# Reading the interface between a minibinder and a DUF3850 protein

The starting design is an 86-residue minibinder that rests two helices, and the loop joining them, against a bacterial DUF3850 domain-containing protein.

Starting design: SEEEEKKADEKRLKKTEKLLNEVASLAEKAGQSKLATRLRTLFKEAQALVENPPIDPDRDPSGFIGALKNLLEMKKVKVIAALANQ

Target: MEVQKLKILPEFFKAVLNGDKLFEIRRNDRDYQQGQNVELAEWDGKDYTGRSVLEVITYVTDYHQQPGYVVFGMRPID

The binder's second helix runs along the target's Gly19 to Leu22 loop and reaches Phe12 on a target helix. The connecting loop lies by target Arg26, Arg27, Trp43 and Tyr69. The third helix covers a hydrophobic strand surface formed by target Phe23, Ile25 and Val71.

All structures and outcomes here are computed predictions about the interface, not measurements. Each step edits the best design so far, called the template.

## The two helices

Step 1. Binder Arg38, on the second helix, hydrogen-bonds to the backbone of target Gly19 and lies against Asp20, Leu22 and Phe23. Does R38Q damage the interface?

Prediction: No, it likely benefits binding. Gln38 keeps the bond to Gly19, adds bonds to the backbone of target Asp20 and Leu22, and touches Lys21. A neutral amide can both donate and accept hydrogen bonds, which may suit this exposed backbone. R38Q enters the template.

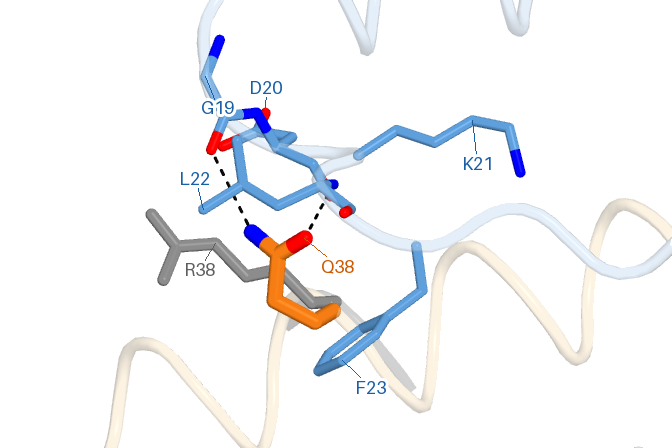
R38Q beside target Gly19 to Phe23, with the old side chain in gray, the new one in orange and target residues in blue. Each close-up shows one of several predicted models, with close polar atoms joined by dashes; the discussion ignores those that don't recur across predictions.

Step 2. On the third helix, binder Gly66 grazes target Gln66, and binder Leu68 rests on target Ile25. Does G66S+L68R make the binder less effective?

Prediction: Yes, it is expected to be far less effective. The variant cannot be placed reliably on the target, so its contacts are unknown. A charged arginine on a hydrophobic surface is a plausible cause, but this step cannot separate the two edits. Neither is kept.

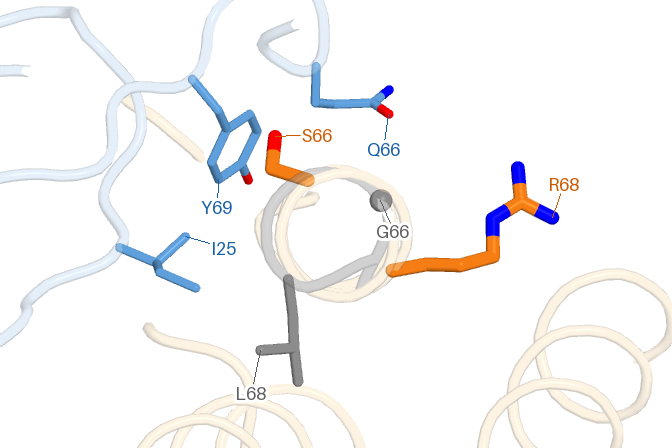
G66S+L68R laid onto the template's pose, with target Ile25, Gln66 and Tyr69.

Step 3. Binder Met74, farther along the third helix, only just reaches target Thr61. How does M74Q compare with the template?

Prediction: It probably matches the template. Gln74 lies against target Tyr63 instead, a trade that seems to matter little. Met74 stays.

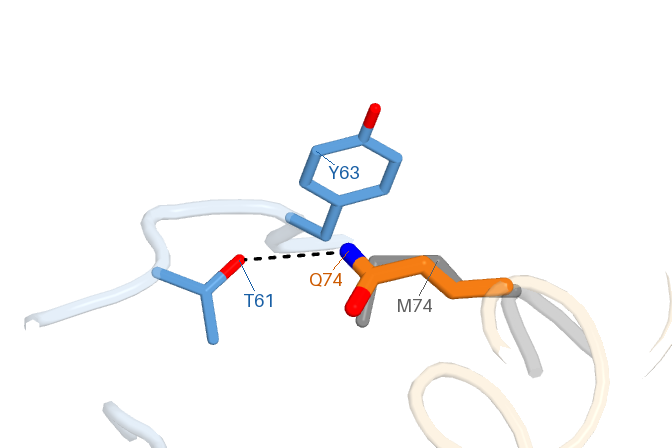
M74Q with target Thr61 and Tyr63.

Step 4. Binder Gln38 bonds to the backbone of target Gly19, Asp20 and Leu22 and touches Lys21 and Phe23. Would Q38N harm the interface?

Prediction: No, binding likely holds. Asn38 bonds to the backbone of target Lys21 and Leu22 and still touches Asp20 and Phe23, while binder Lys75 gains contact with Phe23. The shorter amide appears to find a comparable fit. With no clear gain, the template keeps Gln38.

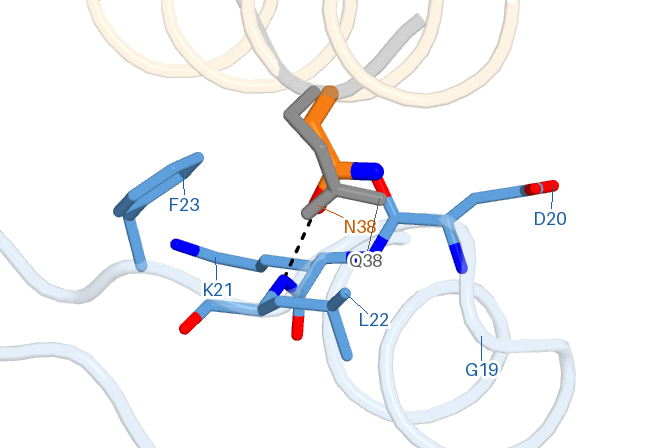
Q38N along target Gly19 to Phe23.

Step 5. Binder Glu45, on the second helix, leans on target Phe12 and forms a salt bridge with Lys21, while sitting near the like-charged Glu24. Does E45M leave the binder less effective?

Prediction: Yes, predicted binding falls sharply. No dependable bound arrangement emerges, so the contacts of Met45 cannot be read. Losing the charge pair with target Lys21 may cost much more than is saved by ending the repulsion from Glu24. Glu45 stays.

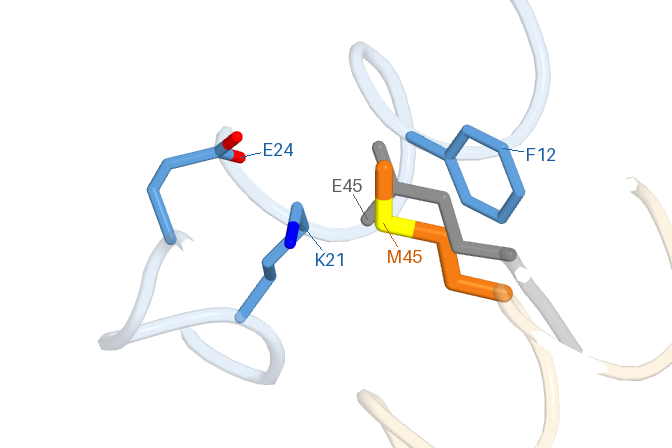
E45M with target Phe12, Lys21 and Glu24.

Step 6. Binder Phe64, on the third helix, sits against target Ile25. How does F64Y fare against the template?

Prediction: It probably performs about equally. Tyr64 keeps the contact with Ile25, suggesting that the ring does the work and the hydroxyl adds little. The edit is not carried forward.

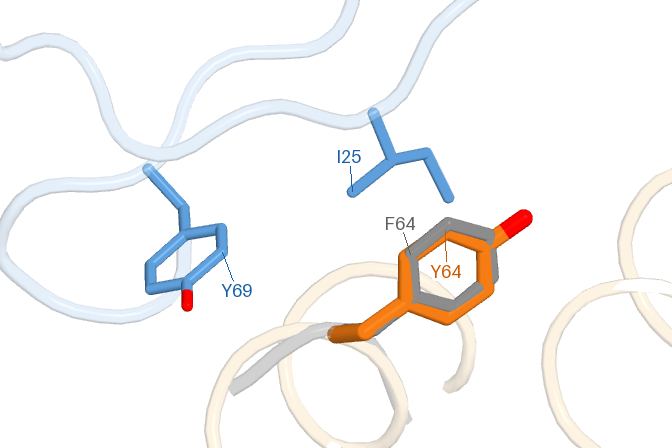
F64Y with target Ile25 and Tyr69.

## Around the target's Asp20

Step 7. Binder Thr37, on the second helix, touches target Asp20. Does T37G damage the interface?

Prediction: Yes, binding likely suffers. Gly37 hardly reaches Asp20. The lost side-chain contact and glycine's tendency to loosen a helix could both contribute. Thr37 stays.

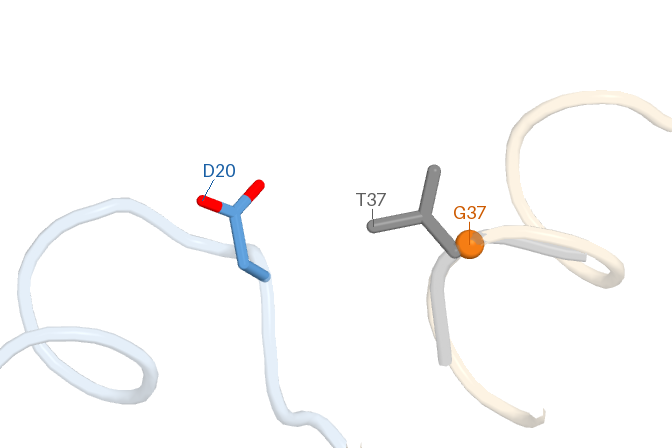
T37G opposite target Asp20.

Step 8. Binder Gln38 lies along target Asp20 to Phe23, bonding to the backbone of Gly19, Asp20 and Leu22. Does Q38H render the binder less effective?

Prediction: Yes, it is expected to be less effective. Yet His38 lies along the same residues and bonds to the backbone of target Asp20, Lys21 and Leu22. The bond to Gly19 is gone, but Asn38 also lacks it without penalty, so the contacts do not explain the decline. Gln38 stays.

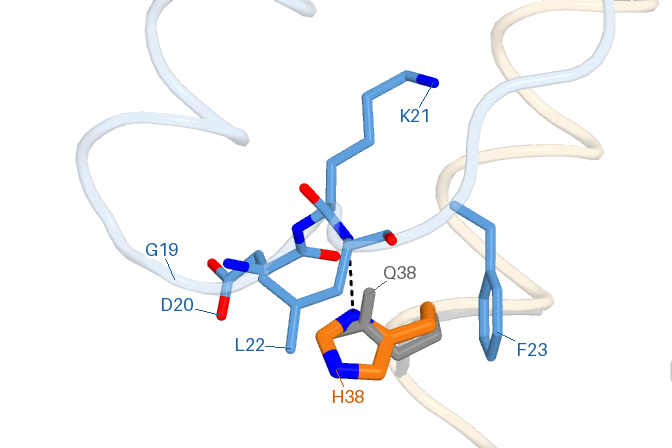
Q38H beside target Gly19 to Phe23.

Step 9. Binder Thr37 offers target Asp20 a small, branched side chain with a hydroxyl. How does T37I compare with the template?

Prediction: It probably comes out level. Ile37 still rests on Asp20. Taken with the glycine result, this suggests that having a side chain matters more here than having a hydroxyl. The template is unchanged.

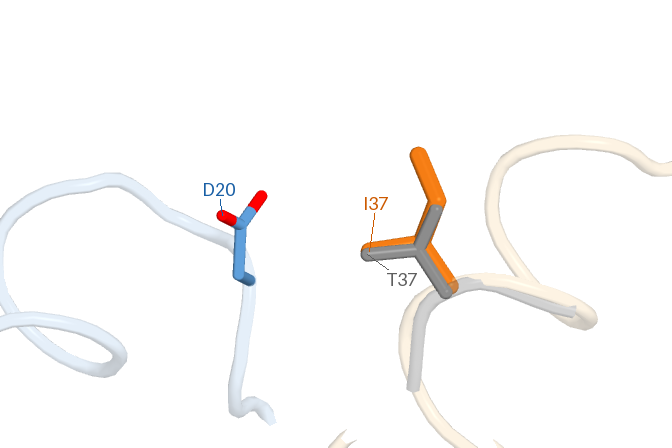
T37I next to target Asp20.

## The third helix and the connecting loop

Step 10. Binder Leu71, on the third helix, contacts target Val71. Would L71F harm the interface?

Prediction: No, binding likely improves. Binder Phe71 keeps that contact and also reaches target Phe23 and Thr61. The broad ring probably covers more of this largely nonpolar surface than leucine can. L71F joins the template.

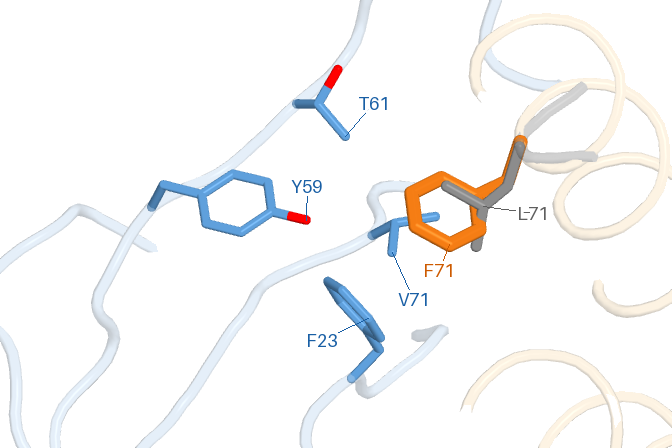
L71F with target Phe23, Tyr59, Thr61 and Val71.

Step 11. Binder Asn70 lies against target His64 and Gln65 and hydrogen-bonds to the backbone of His64. Does N70M make the binder less effective?

Prediction: No, it is likely about as effective. Met70 touches both residues without the hydrogen bond. Elsewhere, a bond that this template shows between binder Gln38 and the backbone of target Lys21 also drops out. Neither bond seems essential. Asn70 stays.

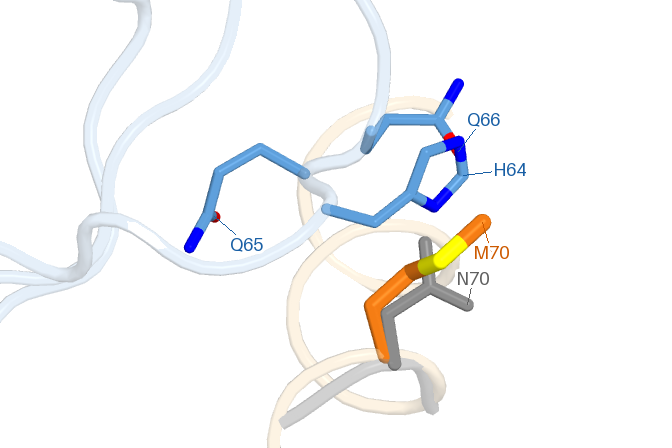
N70M with target His64, Gln65 and Gln66.

Step 12. In the connecting loop, binder Ile55 brushes target Gly45, and binder Asp60 hydrogen-bonds to target Tyr69. How does I55D+D60E measure up to the template?

Prediction: It probably outperforms the template. Asp55 makes light contact with target Trp43, Glu60 bonds to Tyr69 through its own backbone, and binder Pro54 now rests on Trp43. The loop may be settling into a better position, though the gain cannot be assigned to either edit alone. Both are carried forward.

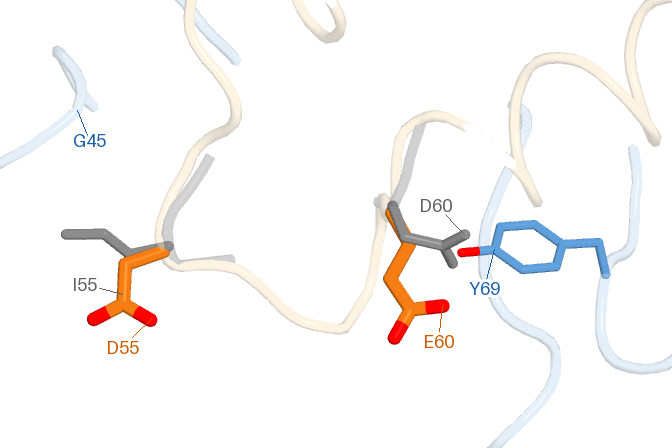
I55D+D60E with target Gly45 and Tyr69.

Step 13. Binder Ala67, on the third helix, touches target Tyr69. Does A67Q damage the interface?

Prediction: No, binding likely stays about the same. Gln67 reaches target Ile25, Gln65, Gln66, Tyr69, Val70 and Val71 and bonds to the backbone of Gln66. The cost of stripping water from a polar side chain may cancel the benefit of the wider contact. The template keeps Ala67.

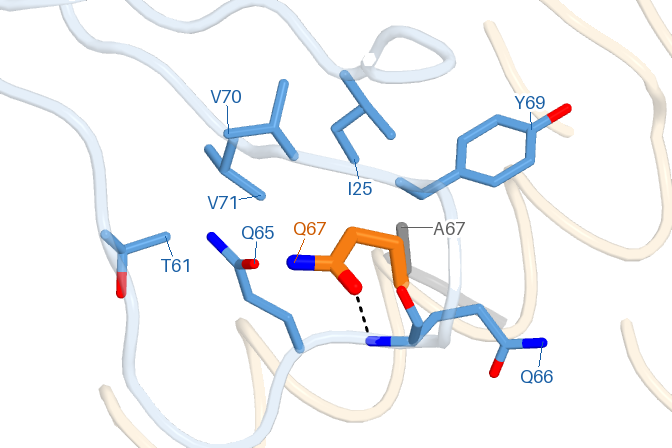
A67Q among target Ile25, Thr61, Gln65, Gln66, Tyr69, Val70 and Val71.

Step 14. Binder Val77, later in the third helix, has no consistent contact with the target. Does V77A leave the binder less effective?

Prediction: No, it is expected to be equally effective. Ala77 likewise makes no lasting contact, and alanine suits a helix, so there is probably little to lose or gain. Val77 stays.

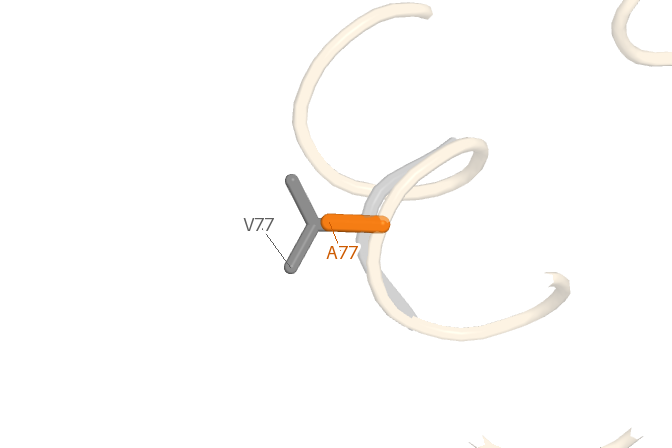
V77A, with no target residue near enough to be drawn.

Step 15. Binder Phe71 spans target Phe23, Thr61 and Val71. How does F71I fare against the template?

Prediction: It probably underperforms by a wide margin. Ile71 touches only target Val71, and binder Pro54 loses its contact with target Trp43. Leucine and isoleucine are both hydrophobic, yet both miss Phe23 and Thr61 and both do worse than phenylalanine, which points to the reach of the ring as the useful feature. Phe71 stays.

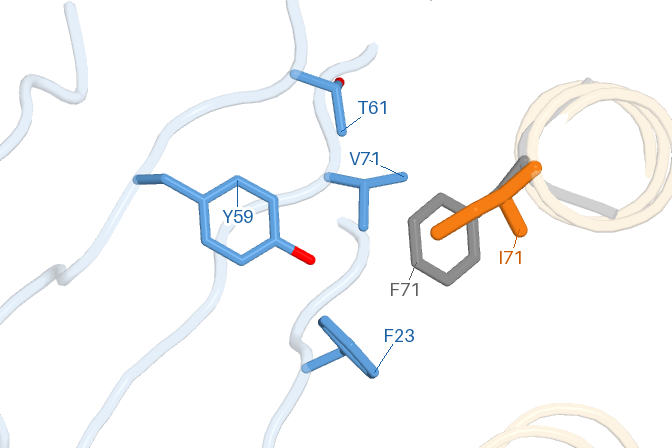
F71I with target Phe23, Tyr59, Thr61 and Val71.

Step 16. Binder Gly66 makes only glancing contact with target Gln66. Would G66S on its own harm the interface?

Prediction: No, binding likely holds. Ser66 has no persistent target contact and is not kept. Although the template has changed since step 2, this result implicates L68R in that large loss, presumably because it puts a charge against target Ile25.

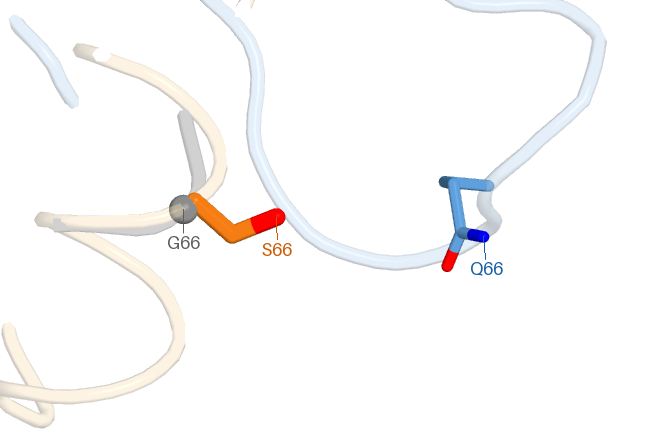
G66S near target Gln66.

## The second helix and the target's Lys21

Step 17. In the present template, binder Glu45 still pairs with target Lys21, touches Phe12 and lies near Glu24. Does E45M render this version of the binder less effective?

Prediction: Yes, it is likely far less effective. Met45 touches both Phe12 and Lys21 but cannot form the salt bridge, and binder Pro54 loses contact with target Trp43. Because local packing survives, the missing negative charge is the likeliest explanation, in agreement with step 5. Glu45 stays.

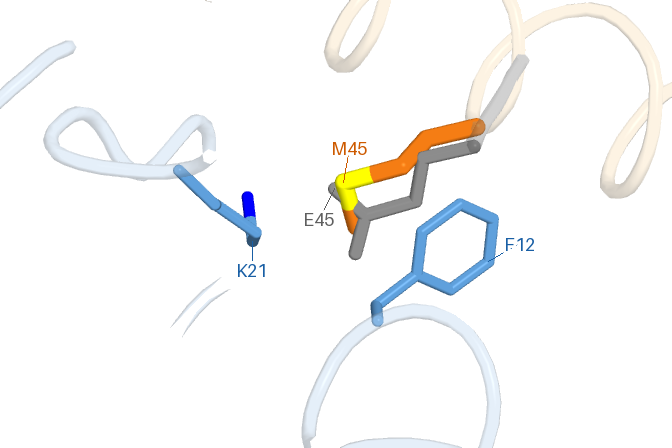
E45M with target Phe12 and Lys21.

Step 18. Binder Gln38 now bonds to the target backbone from Gly19 through Leu22 and lies against Asp20 through Phe23. How does Q38W compare with the template?

Prediction: It probably matches the template. Trp38 covers the same residues but keeps only the bond to Gly19, while binder Thr41 gains contact with target Asp20. The large ring may make up in packing what it gives up in hydrogen bonding. Arg38 makes similar contacts and does worse than glutamine, however, so contacts explain this position only in part. Gln38 stays.

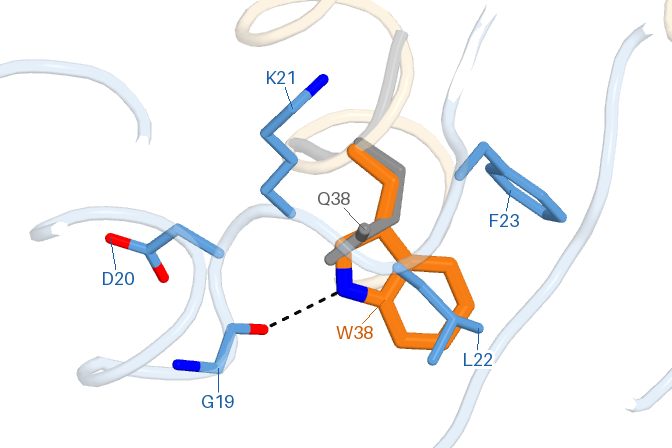
Q38W along target Gly19 to Phe23.

## The whole interface

The best design is the template established in step 12. It carries R38Q+I55D+D60E+L71F, its modelled interface is confident, and it is predicted to bind far better than the starting design.

Final design: SEEEEKKADEKRLKKTEKLLNEVASLAEKAGQSKLATQLRTLFKEAQALVENPPDDPDREPSGFIGALKNFLEMKKVKVIAALANQ

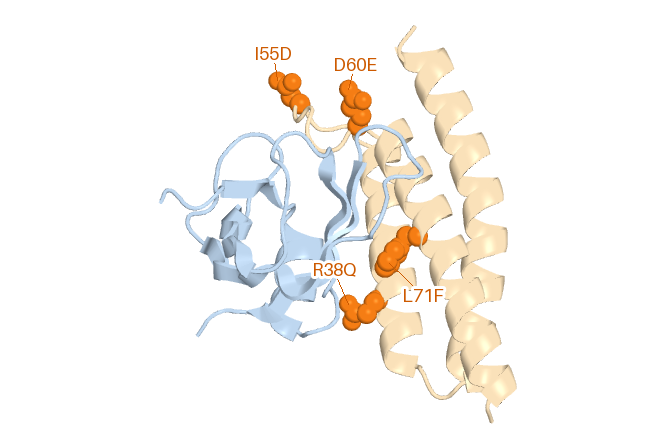
The final complex, with the target in pale blue, the binder in pale orange and the side chains that differ from the start as orange spheres.

On the target's strands, the predictions favor hydrophobic cover. Binder position 71 does best with a phenylalanine that bridges target Phe23, Thr61 and Val71. Beside it, binder Leu42, Phe64 and Leu68 gather around target Ile25, with tyrosine an acceptable substitute at 64.

Along the second helix, they favor a glutamate at binder position 45 to pair with target Lys21. At position 38, glutamine engages the backbone of target Gly19 to Leu22, and asparagine or tryptophan does about as well. Position 37 benefits from a side chain, threonine or isoleucine, against target Asp20. In the binder's loop, Asp55 and Glu60 are favored as a pair, with Pro54 on target Trp43. The edits tried at binder positions 66, 67, 70, 74 and 77 change little on their own, even when they add contacts.

The predictions argue against replacing the charge at binder position 45 with methionine, trading the ring at 71 for leucine or isoleucine, placing glycine at 37, and using arginine or histidine at 38. By inference, arginine at 68, facing target Ile25, is also best avoided.